Walking through an antibody interface with a bacterial mannose-6-phosphate isomerase domain

An arginine on one strand of the target sat where several antibody side chains converged, offering a positive charge, hydrogen-bond donors and a long stem to lean against. It belonged to a bacterial protein annotated as containing a type II mannose-6-phosphate isomerase C-terminal domain, and the binder was an antibody Fv.

Target sequence: MANRVERPWGWFENLGSGDGYQVKRLCIHAGQRISLQRHRHRLEHWVVVAGDGELECDGERIAAAPGTTLLVPCGAIHRASAGPSDLLIVEVQRGDLLSEDDIERLADDYQRAPQP

Starting design: VH: EVQLQQSGPELVQPGASVKISCKTSGYTYDHYKTHWVKQSHGKSLEWIGGIREHNGRTSYKQSFKDKATLTVDKSSSTAYMELNSLTSEDSAVYYCATQFFEYWGQGTLVTVSA VL: DILLTQSPAILSVSPGERVSFSCRASQSEEGFLHWFQQRINGSPRLLIEYATNLASGIPSRFSGSGSGTDFTLTINSVESEDIADYYCQQEDRTFLTFGSGTKLEIK

The two are predicted to dock like this:
């Protein structure tokens, strides 16, 4: 039950994994956003399941609403931002290294990047 | 071993077009981007643009939007750059590079002569 | 428009000396900064990623520092093989800019 990982913008939890993939649920609290970031060793498939906001990938922005999908290729600079309600995303990560250590942050509202 | 193999040098006339190829082998990232970079003799590097292998989506530096056209052939893992309406200012070495710039092609010399 | 100004244009040092390359960005905080080496007749080679991280295969005498708009590449003890041009690059959401370059000469 309590496999939730807290972050300054909200939380994520691992829903399951198998060979070469991992499934997560992310909650981005109203008005918050994850870091502008990329990762080298995985791609991600996002499905917005609740809330509203904006998704960004490779410089393109789209409105986030329930049913919105987005493919984030390996190396693509991306971000998710919640609007006035919490934004809930289910993501499938695919790749040969599925680790939080693979995240490279370009910009961060919470001073986690860049670190000296 | 990752290799980016570019097509050979080109000697072309002003007003012509040229198409440069960049074949990538051994690169294991899925949905990767290929970058293109210009270097005039004795001058700095200039990023031209990039293209995603899986869907052909491009981005260009504004100054190259009307000069360069990037395409890919997914089945052969080959990216292409076409330069149009060539002038002497287009004489340069042109490089391709992988999405993190960790691997570069050997360069293709384009010489535009009267 | 992001401009990357590298100074000086030419550095001339003796073998074994410590040398520093400066890169100044016209805007801060929304880009990754990287450093490249280009030896004569060679392709560019990635040296430093994200201002401070050595790329694979790069000798430990190279290091990077800085943040915001001011960045530095340092070679602790210059070797003859380090004769090259050095470029910084800023990568943002969709675009990249290379700096003007600094030529390293060995006396």
């Amino acid at each position: 039950m309590a496999n939730r990982v807290e972050r300054p913008w909200g939380w994520f939890e691992n829903l399951g994994s198998g060979d070469g993939y991992q499934v997560k649920r992310l909650c981005i609290h109203a008005g918050q956003r994850i870091s502008l970031q990329r990762h080298r060793h995985r791609l991600e498939h996002w499905v917005v399941v609740a809330g509203d906001g904006e998704l960004e990938c490779d410089g393109e922005r789209i409105a986030a609403a329930p049913g919105t999908t987005l493919l984030v290729p390996c190396g693509a600079i991306h971000r998710a931002s919640a609007g006035p309600s919490d934004l809930l995303i289910v993501e499938v990560q695919r790749g040969d290294l599925l680790s939080e250590d693979d995240i490279e942050r370009l910009a961060d509202d919470y001073q986690r990047a860049p670190q000296p | 071993e990752v290799q980016l193999q570019q097509s050979g040098p080109e000697l072309v006339q002003p007003g012509a077009s040229v198409k440069i190829s960049c074949k990538t082998s051994g690169y294991t990232y899925d949905h990767y981007k290929t970058h293109w970079v210009k270097q005039s003799h004795g001058k700095s590097l200039e990023w031209i643009g990039g293209i995603r292998e899986h869907n052909g989506r491009t981005s260009y530096k504004q100054s190259f939007k009307d000069k360069a056209t990037l395409t890919v052939d997914k089945s052969s893992s080959t990216a292409y750059m076409e330069l149009n309406s060539l002038t002497s200012e287009d004489s340069a070495v042109y490089y391709c590079a992988t999405q993190f710039f960790e691997y570069w092609g050997q360069g293709t010399l384009v010489t535009v002569s009267a | 428009d992001i401009l990357l100004t590298q100074s000086p244009a030419i550095l001339s040092v003796s073998p074994g000396e410590r040398v520093s390359f400066s890169c100044r960005a016209s805007q801060s905080e929304e880009g990754f900064l990287h450093w490249f080496q280009q030896r004569i007749n060679g392709s560019p080679r990635l040296l430093i990623e994200y201002a401070t991280n050595l790329a694979s295969g790069i000798p430990s005498r190279f290091s990077g520092s800085g943040s915001g708009t001011d960045f530095t590449l340092t070679i602790n003890s210059v070797e003859s093989e380090d004769i090259a041009d050095y470029y910084c690059q800023q990568e943002d959401r969709t675009f990249l800019t290379f700096g003007s370059g600094t030529k390293l000469e060995i006396k």

The prefixes H: and L: mark the antibody's heavy and light chains, and unprefixed residues belong to the target. Numbering runs sequentially along each chain, not by an antibody convention. All structures and binding effects here were computed, and experiments would be needed to confirm them.

That arginine was Arg38, initially surrounded by L:Glu91, L:Phe32, L:Tyr50 and H:Phe100. Nearby, Arg40 paired with L:Glu49, while heavy-chain loops covered Leu43, Pro73 and Cys74 and reached the acidic Asp58 and Glu60. Each step made one or more replacements in the template, meaning the best-ranked design up to that point, and was judged against it.

The first step, H:p.Asp30Glu, was predicted to be beneficial. The aspartate, in CDR-H1, had rested against Leu43. Glutamate kept that contact and added a salt bridge to Arg94, probably because its extra methylene carried the charge within reach. H:Gln99 also gained a hydrogen bond to the Cys74 backbone. This design became the template.

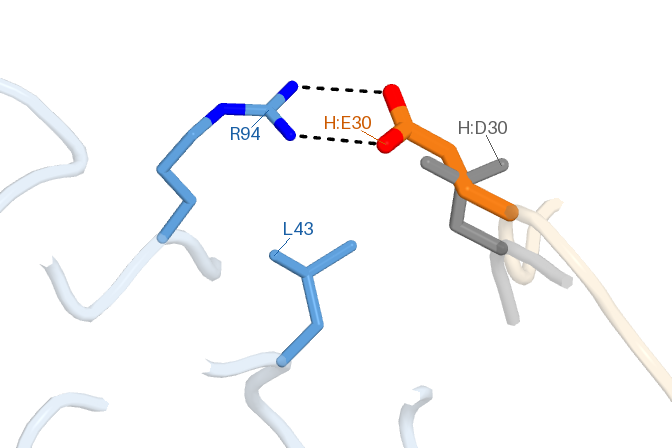
H:p.Asp30Glu beside Leu43 and Arg94, with the old side chain in gray, the new one in orange and target residues in blue. Throughout, dashed lines are the polar contacts of just the one model drawn; the description keeps to bonds found in a majority of the models.

Combining H:p.His31Leu with L:p.Tyr50Trp gave a poorer predicted binder. Leucine kept the histidine's contacts with Leu71 and Pro73 and added Leu43. In CDR-L2, the tyrosine had lain against Arg38 and hydrogen-bonded to it, whereas tryptophan left Arg38, hydrogen-bonded to Glu104 and touched Pro114. Losing the hold on Arg38 was a plausible cost, though the two effects could not be separated. Neither replacement was kept.

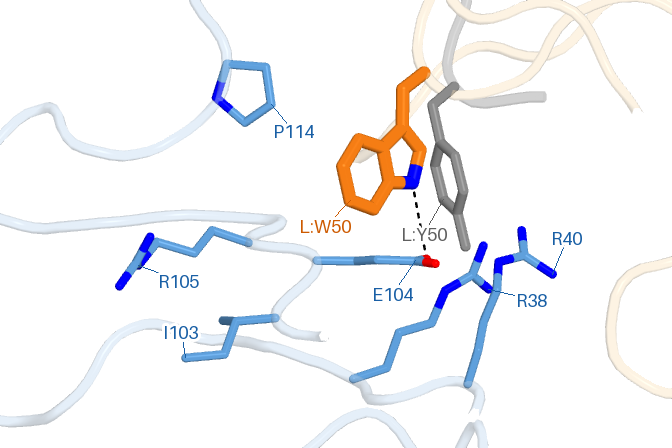
L:p.Tyr50Trp among Arg38, Glu104 and Pro114.

H:p.Glu30Tyr together with H:p.His31Leu ranked worse. The tyrosine lay against Leu43 and Cys74 but gave up the Arg94 salt bridge, and the leucine again added Leu43. Backbone hydrogen bonds from H:Tyr29 to Arg40 and from H:Gln99 to Cys74 disappeared too. The extra nonpolar contact apparently did not repay these polar losses, and the template stood.

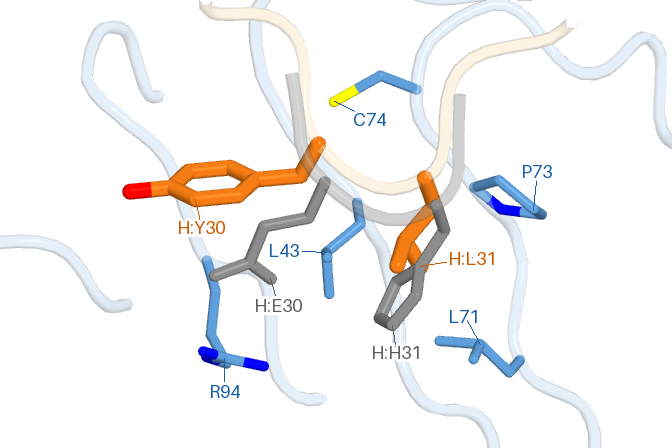
H:p.Glu30Tyr and H:p.His31Leu near Leu43, Leu71, Pro73, Cys74 and Arg94.

H:p.Arg52Gln, in CDR-H2, was predicted to diminish binding and was dropped. Arginine had formed a salt bridge with Asp58 while touching Pro73. The shorter, uncharged glutamine managed only a hydrogen bond to Asp58, suggesting that this spot rewarded both charge and length.

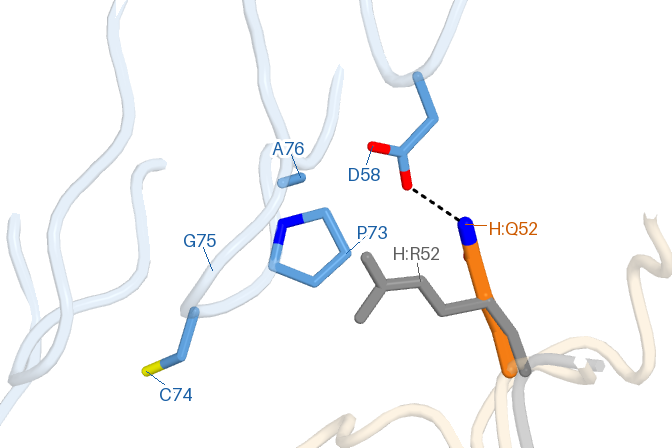
H:p.Arg52Gln with Asp58 and Pro73.

With L:p.Glu91Gly, the design was far less likely to bind, by the model. This CDR-L3 glutamate had formed a salt bridge with Arg38, and glycine, having no side chain, offered nothing in its place. L:Phe32 also lost touch with Arg38 and Glu104, so the charge pair may have helped organize its surroundings. The glutamate stayed.

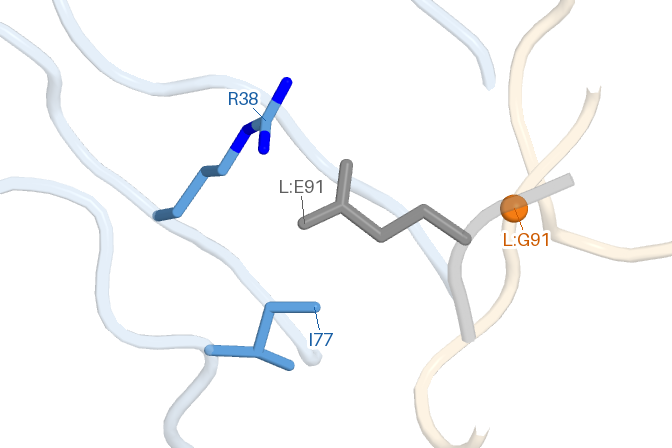
L:p.Glu91Gly near Arg38 and Ile77.

Farther along that loop, L:p.Thr94Asp was predicted to be deleterious. Threonine had only grazed Asp58 and Gly59. Aspartate put a negative charge close to Asp58, where repulsion was the likely penalty, and L:Phe32 slipped away from Glu104 and Arg105. The template was unchanged.

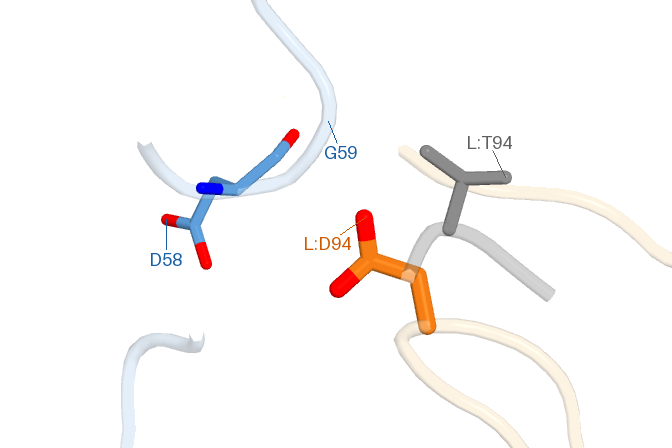
L:p.Thr94Asp next to Asp58 and Gly59.

H:p.His54Tyr paired with L:p.Asp92Gln was predicted to boost binding. The CDR-H2 histidine had merely brushed Leu71 and Pro73, while the larger tyrosine ring settled against Leu71, a reasonable nonpolar match. In CDR-L3, glutamine skimmed Ile77 and Leu106 just as aspartate had, although without bringing a charge to those greasy side chains. Either could have supplied the gain, and both entered the template.

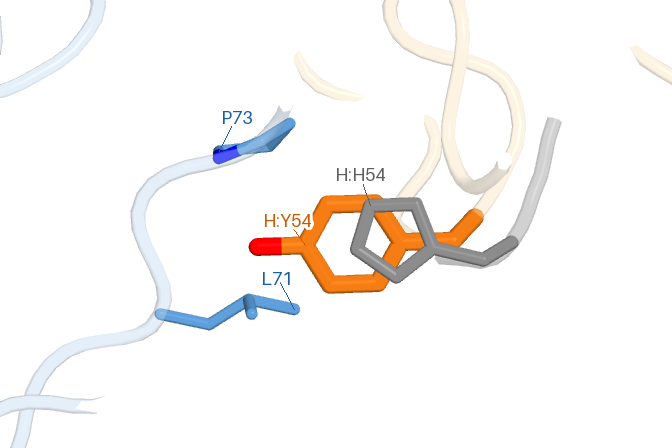
H:p.His54Tyr beside Leu71 and Pro73.

The step joining H:p.Arg57Gly and L:p.Phe32Ile ranked worse. Glycine removed the CDR-H2 arginine's salt bridge to Glu60. In CDR-L1, phenylalanine had spanned Arg38, Glu104, Arg105 and Leu106, but the smaller, branched isoleucine reached only Leu106. The salt bridge between H:Lys33 and Asp58 was lost as well. Blame could not be assigned to one replacement, and both were discarded.

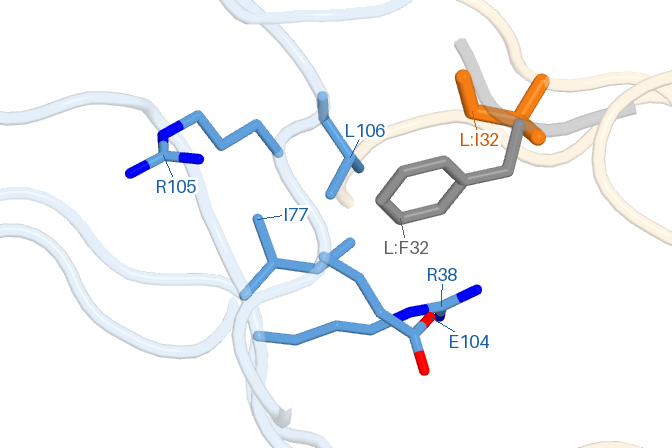
L:p.Phe32Ile facing Arg38, Glu104, Arg105 and Leu106.

H:p.Phe100Met, in CDR-H3, was predicted to be neutral. The ring had touched Arg38, Arg40 and Gly75, while methionine kept only Arg40, and H:Tyr29 picked up a hydrogen bond to His41. A flexible nonpolar side chain seemed adequate here, but with no gain, the template retained phenylalanine.

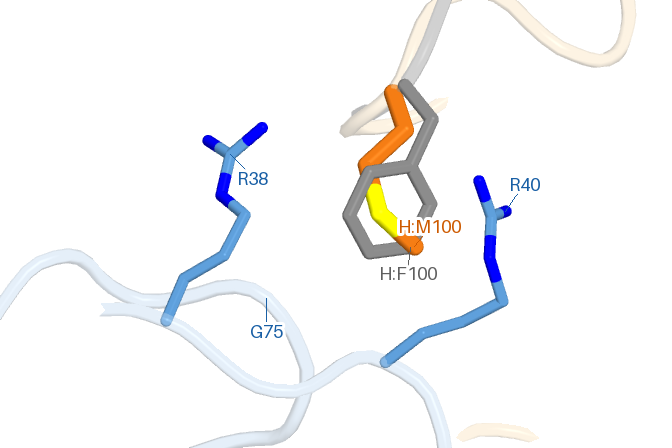
H:p.Phe100Met near Arg38, Arg40 and Gly75.

A much poorer predicted binder came from L:p.Phe32Ile plus L:p.Glu91Ser. Isoleucine once more touched only Leu106, and the short, neutral serine made no lasting contact with the target. Arg38 thus lost its aromatic neighbor and its charge partner together. This agreed with the glycine result at L:Glu91, without showing each replacement's share. The pair was rejected.

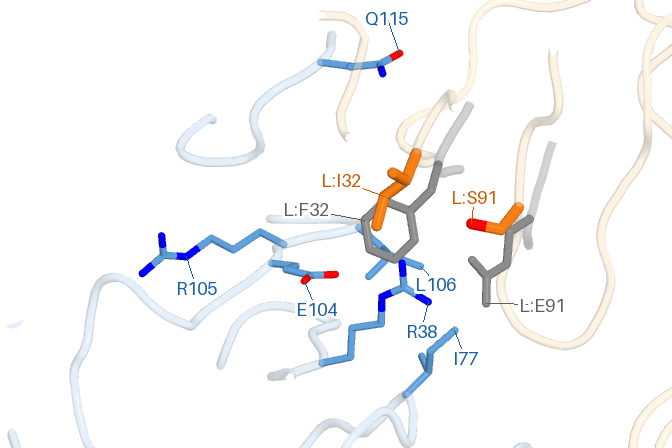
L:p.Phe32Ile and L:p.Glu91Ser around Arg38, Ile77 and Leu106.

L:p.Phe32Tyr ranked far worse. Tyrosine differs only by a hydroxyl, yet it hydrogen-bonded to the Arg105 backbone and touched Pro114 while abandoning Arg38 and Glu104. It still met Arg105 and Leu106. Accommodating the hydroxyl may have drawn the ring out of its seat, a reminder that a new hydrogen bond need not be a net gain. Phenylalanine remained.

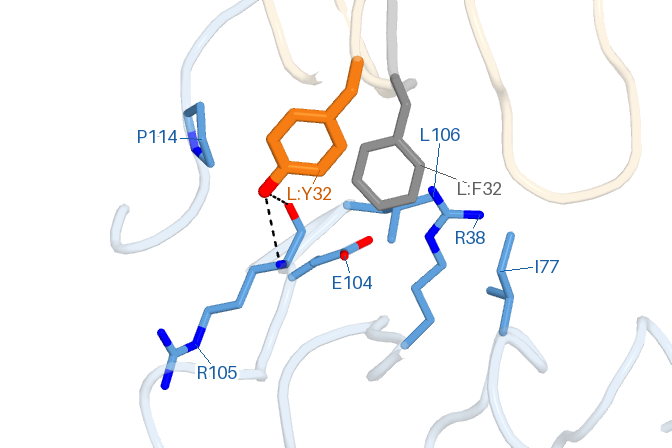
L:p.Phe32Tyr among Arg38, Glu104, Arg105, Leu106 and Pro114.

Predicted binding was essentially unchanged by H:p.Tyr29Leu, in CDR-H1. Tyrosine had touched Arg40 and Cys74 and hydrogen-bonded to the Arg40 backbone. Leucine kept just Cys74, and H:Gln99 lost its hydrogen bond to that residue's backbone. These interactions appeared dispensable in this setting, but the replacement was not adopted.

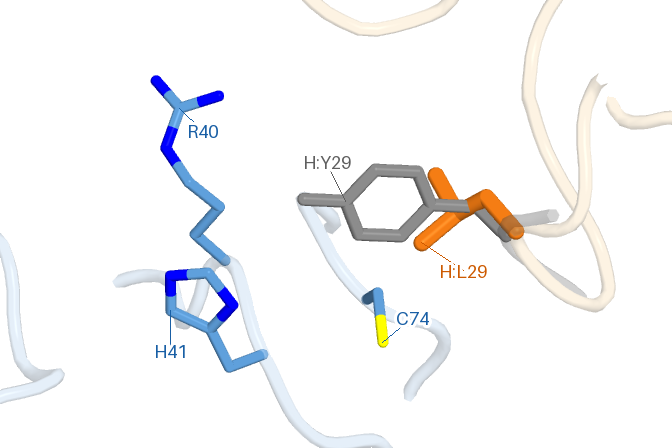
H:p.Tyr29Leu beside Arg40, His41 and Cys74.

L:p.Leu33Tyr made the design more likely to bind, by the model. Neither side chain at this CDR-L1 position had a persistent target contact. Elsewhere, H:Arg57 lost its salt bridge to Glu60 and H:Phe100 lost contact with Arg38, so the contacts did not explain the gain. An indirect effect on the loop bearing L:Phe32 was conceivable. The tyrosine joined the template.

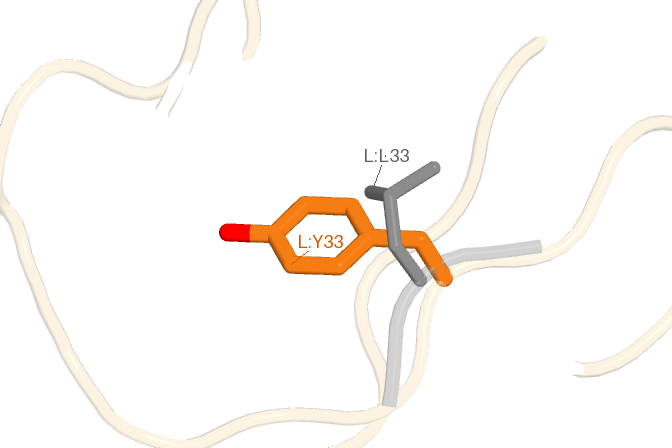
L:p.Leu33Tyr, with no target residue close enough to be drawn.

H:p.Tyr54Asp with L:p.Phe32Trp was predicted to be strongly deleterious. Aspartate gave up the Leu71 contact and scarcely reached Pro73, while H:Tyr29, H:Glu30 and H:His31 each lost contact along the same nonpolar patch. Tryptophan preserved the phenylalanine's partners and added Ile77. A charge beside that patch was a plausible culprit, but crowding by the larger ring could not be excluded. Neither was carried forward.

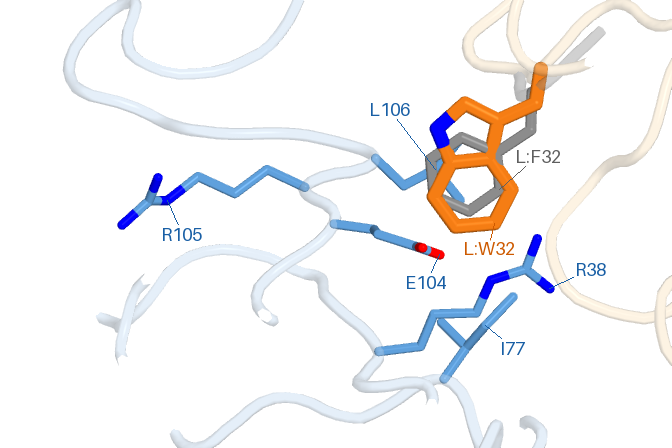
L:p.Phe32Trp with Arg38, Ile77, Glu104, Arg105 and Leu106.

The combination of L:p.Ser28Thr and L:p.Tyr50Trp ranked worse and was set aside. Neither serine nor threonine at the CDR-L1 position engaged the target. Tryptophan lay against Glu104 and Pro114 and again lost the tyrosine's contact and hydrogen bond with Arg38. Seeing the same loss alongside a different companion strengthened the case for tyrosine, although tryptophan was never tested alone.

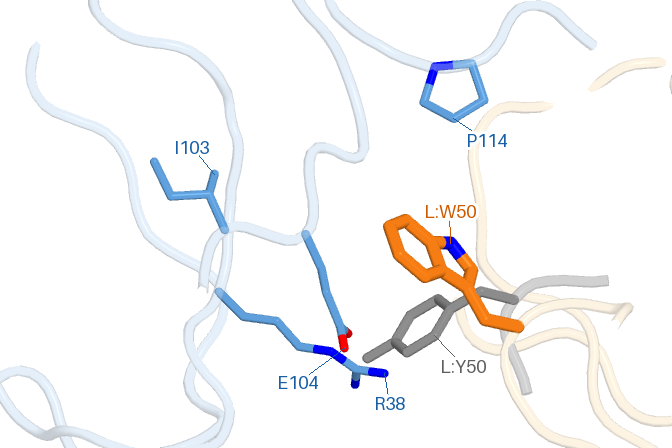
L:p.Tyr50Trp near Arg38, Glu104 and Pro114.

L:p.Phe32Asn was predicted to diminish binding sharply. The small, polar asparagine hardly reached Leu106 and left Arg38, Glu104 and Arg105 uncovered, while L:Arg93 no longer lay against Glu56. Taken with the other variants here, this suggested a space closely suited to phenylalanine's size and unadorned ring. The template held.

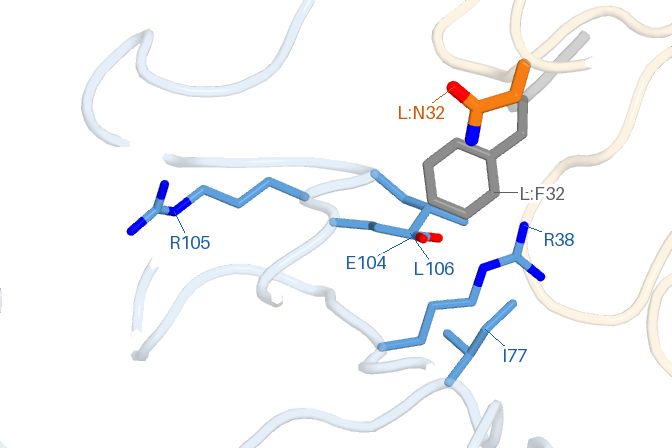
L:p.Phe32Asn facing Arg38, Glu104, Arg105 and Leu106.

L:p.Glu30Gln, in CDR-L1, ranked about level with the template. Glutamate had touched Ala107, and glutamine touched Pro116 instead. Neither made a salt bridge, which may explain why the charge mattered little. The replacement was not retained.

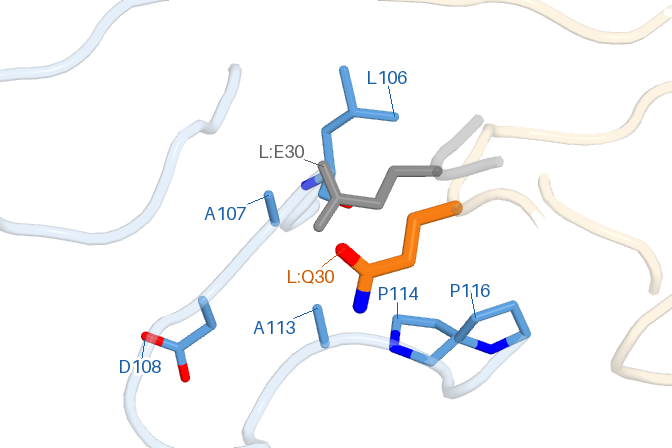
L:p.Glu30Gln near Ala107 and Pro116.

The best design overall carried H:p.Asp30Glu, H:p.His54Tyr, L:p.Asp92Gln and L:p.Leu33Tyr. It ranked far better than the starting design, and its interface was predicted with confidence.

Final design: VH: EVQLQQSGPELVQPGASVKISCKTSGYTYEHYKTHWVKQSHGKSLEWIGGIREYNGRTSYKQSFKDKATLTVDKSSSTAYMELNSLTSEDSAVYYCATQFFEYWGQGTLVTVSA VL: DILLTQSPAILSVSPGERVSFSCRASQSEEGFYHWFQQRINGSPRLLIEYATNLASGIPSRFSGSGSGTDFTLTINSVESEDIADYYCQQEQRTFLTFGSGTKLEIK

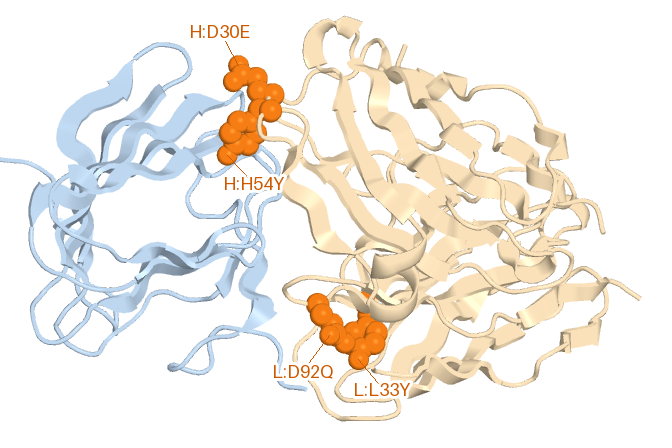
The whole final complex, with the target in pale blue, the binder in pale orange and the side chains that differ from the start as orange spheres.

Above all, the predictions favored a binder that enclosed Arg38, with a carboxylate at L:Glu91, a plain aromatic ring at L:Phe32 extending to Glu104, Arg105 and Leu106, and probably a hydrogen-bonding phenol at L:Tyr50. On the heavy chain, they favored a long acid at H:Glu30 for Arg94 and a long base at H:Arg52 for Asp58. A ring at H:Tyr54 against Leu71, a neutral L:Gln92 and the indirectly acting L:Tyr33 accompanied gains whose causes were less certain. The salt bridges from L:Glu49 to Arg40, H:Lys33 to Asp58 and L:Arg93 to Glu56 were present but never directly tested, while H:Tyr29, H:Phe100 and L:Glu30 each tolerated the alternative tried. The predictions argued against placing an acid near Asp58, and possibly near Leu71 and Pro73, against trading the salt bridges to Arg38, Asp58 or Arg94 for neutral contacts, and against altering the ring at L:Phe32, even by a single hydroxyl.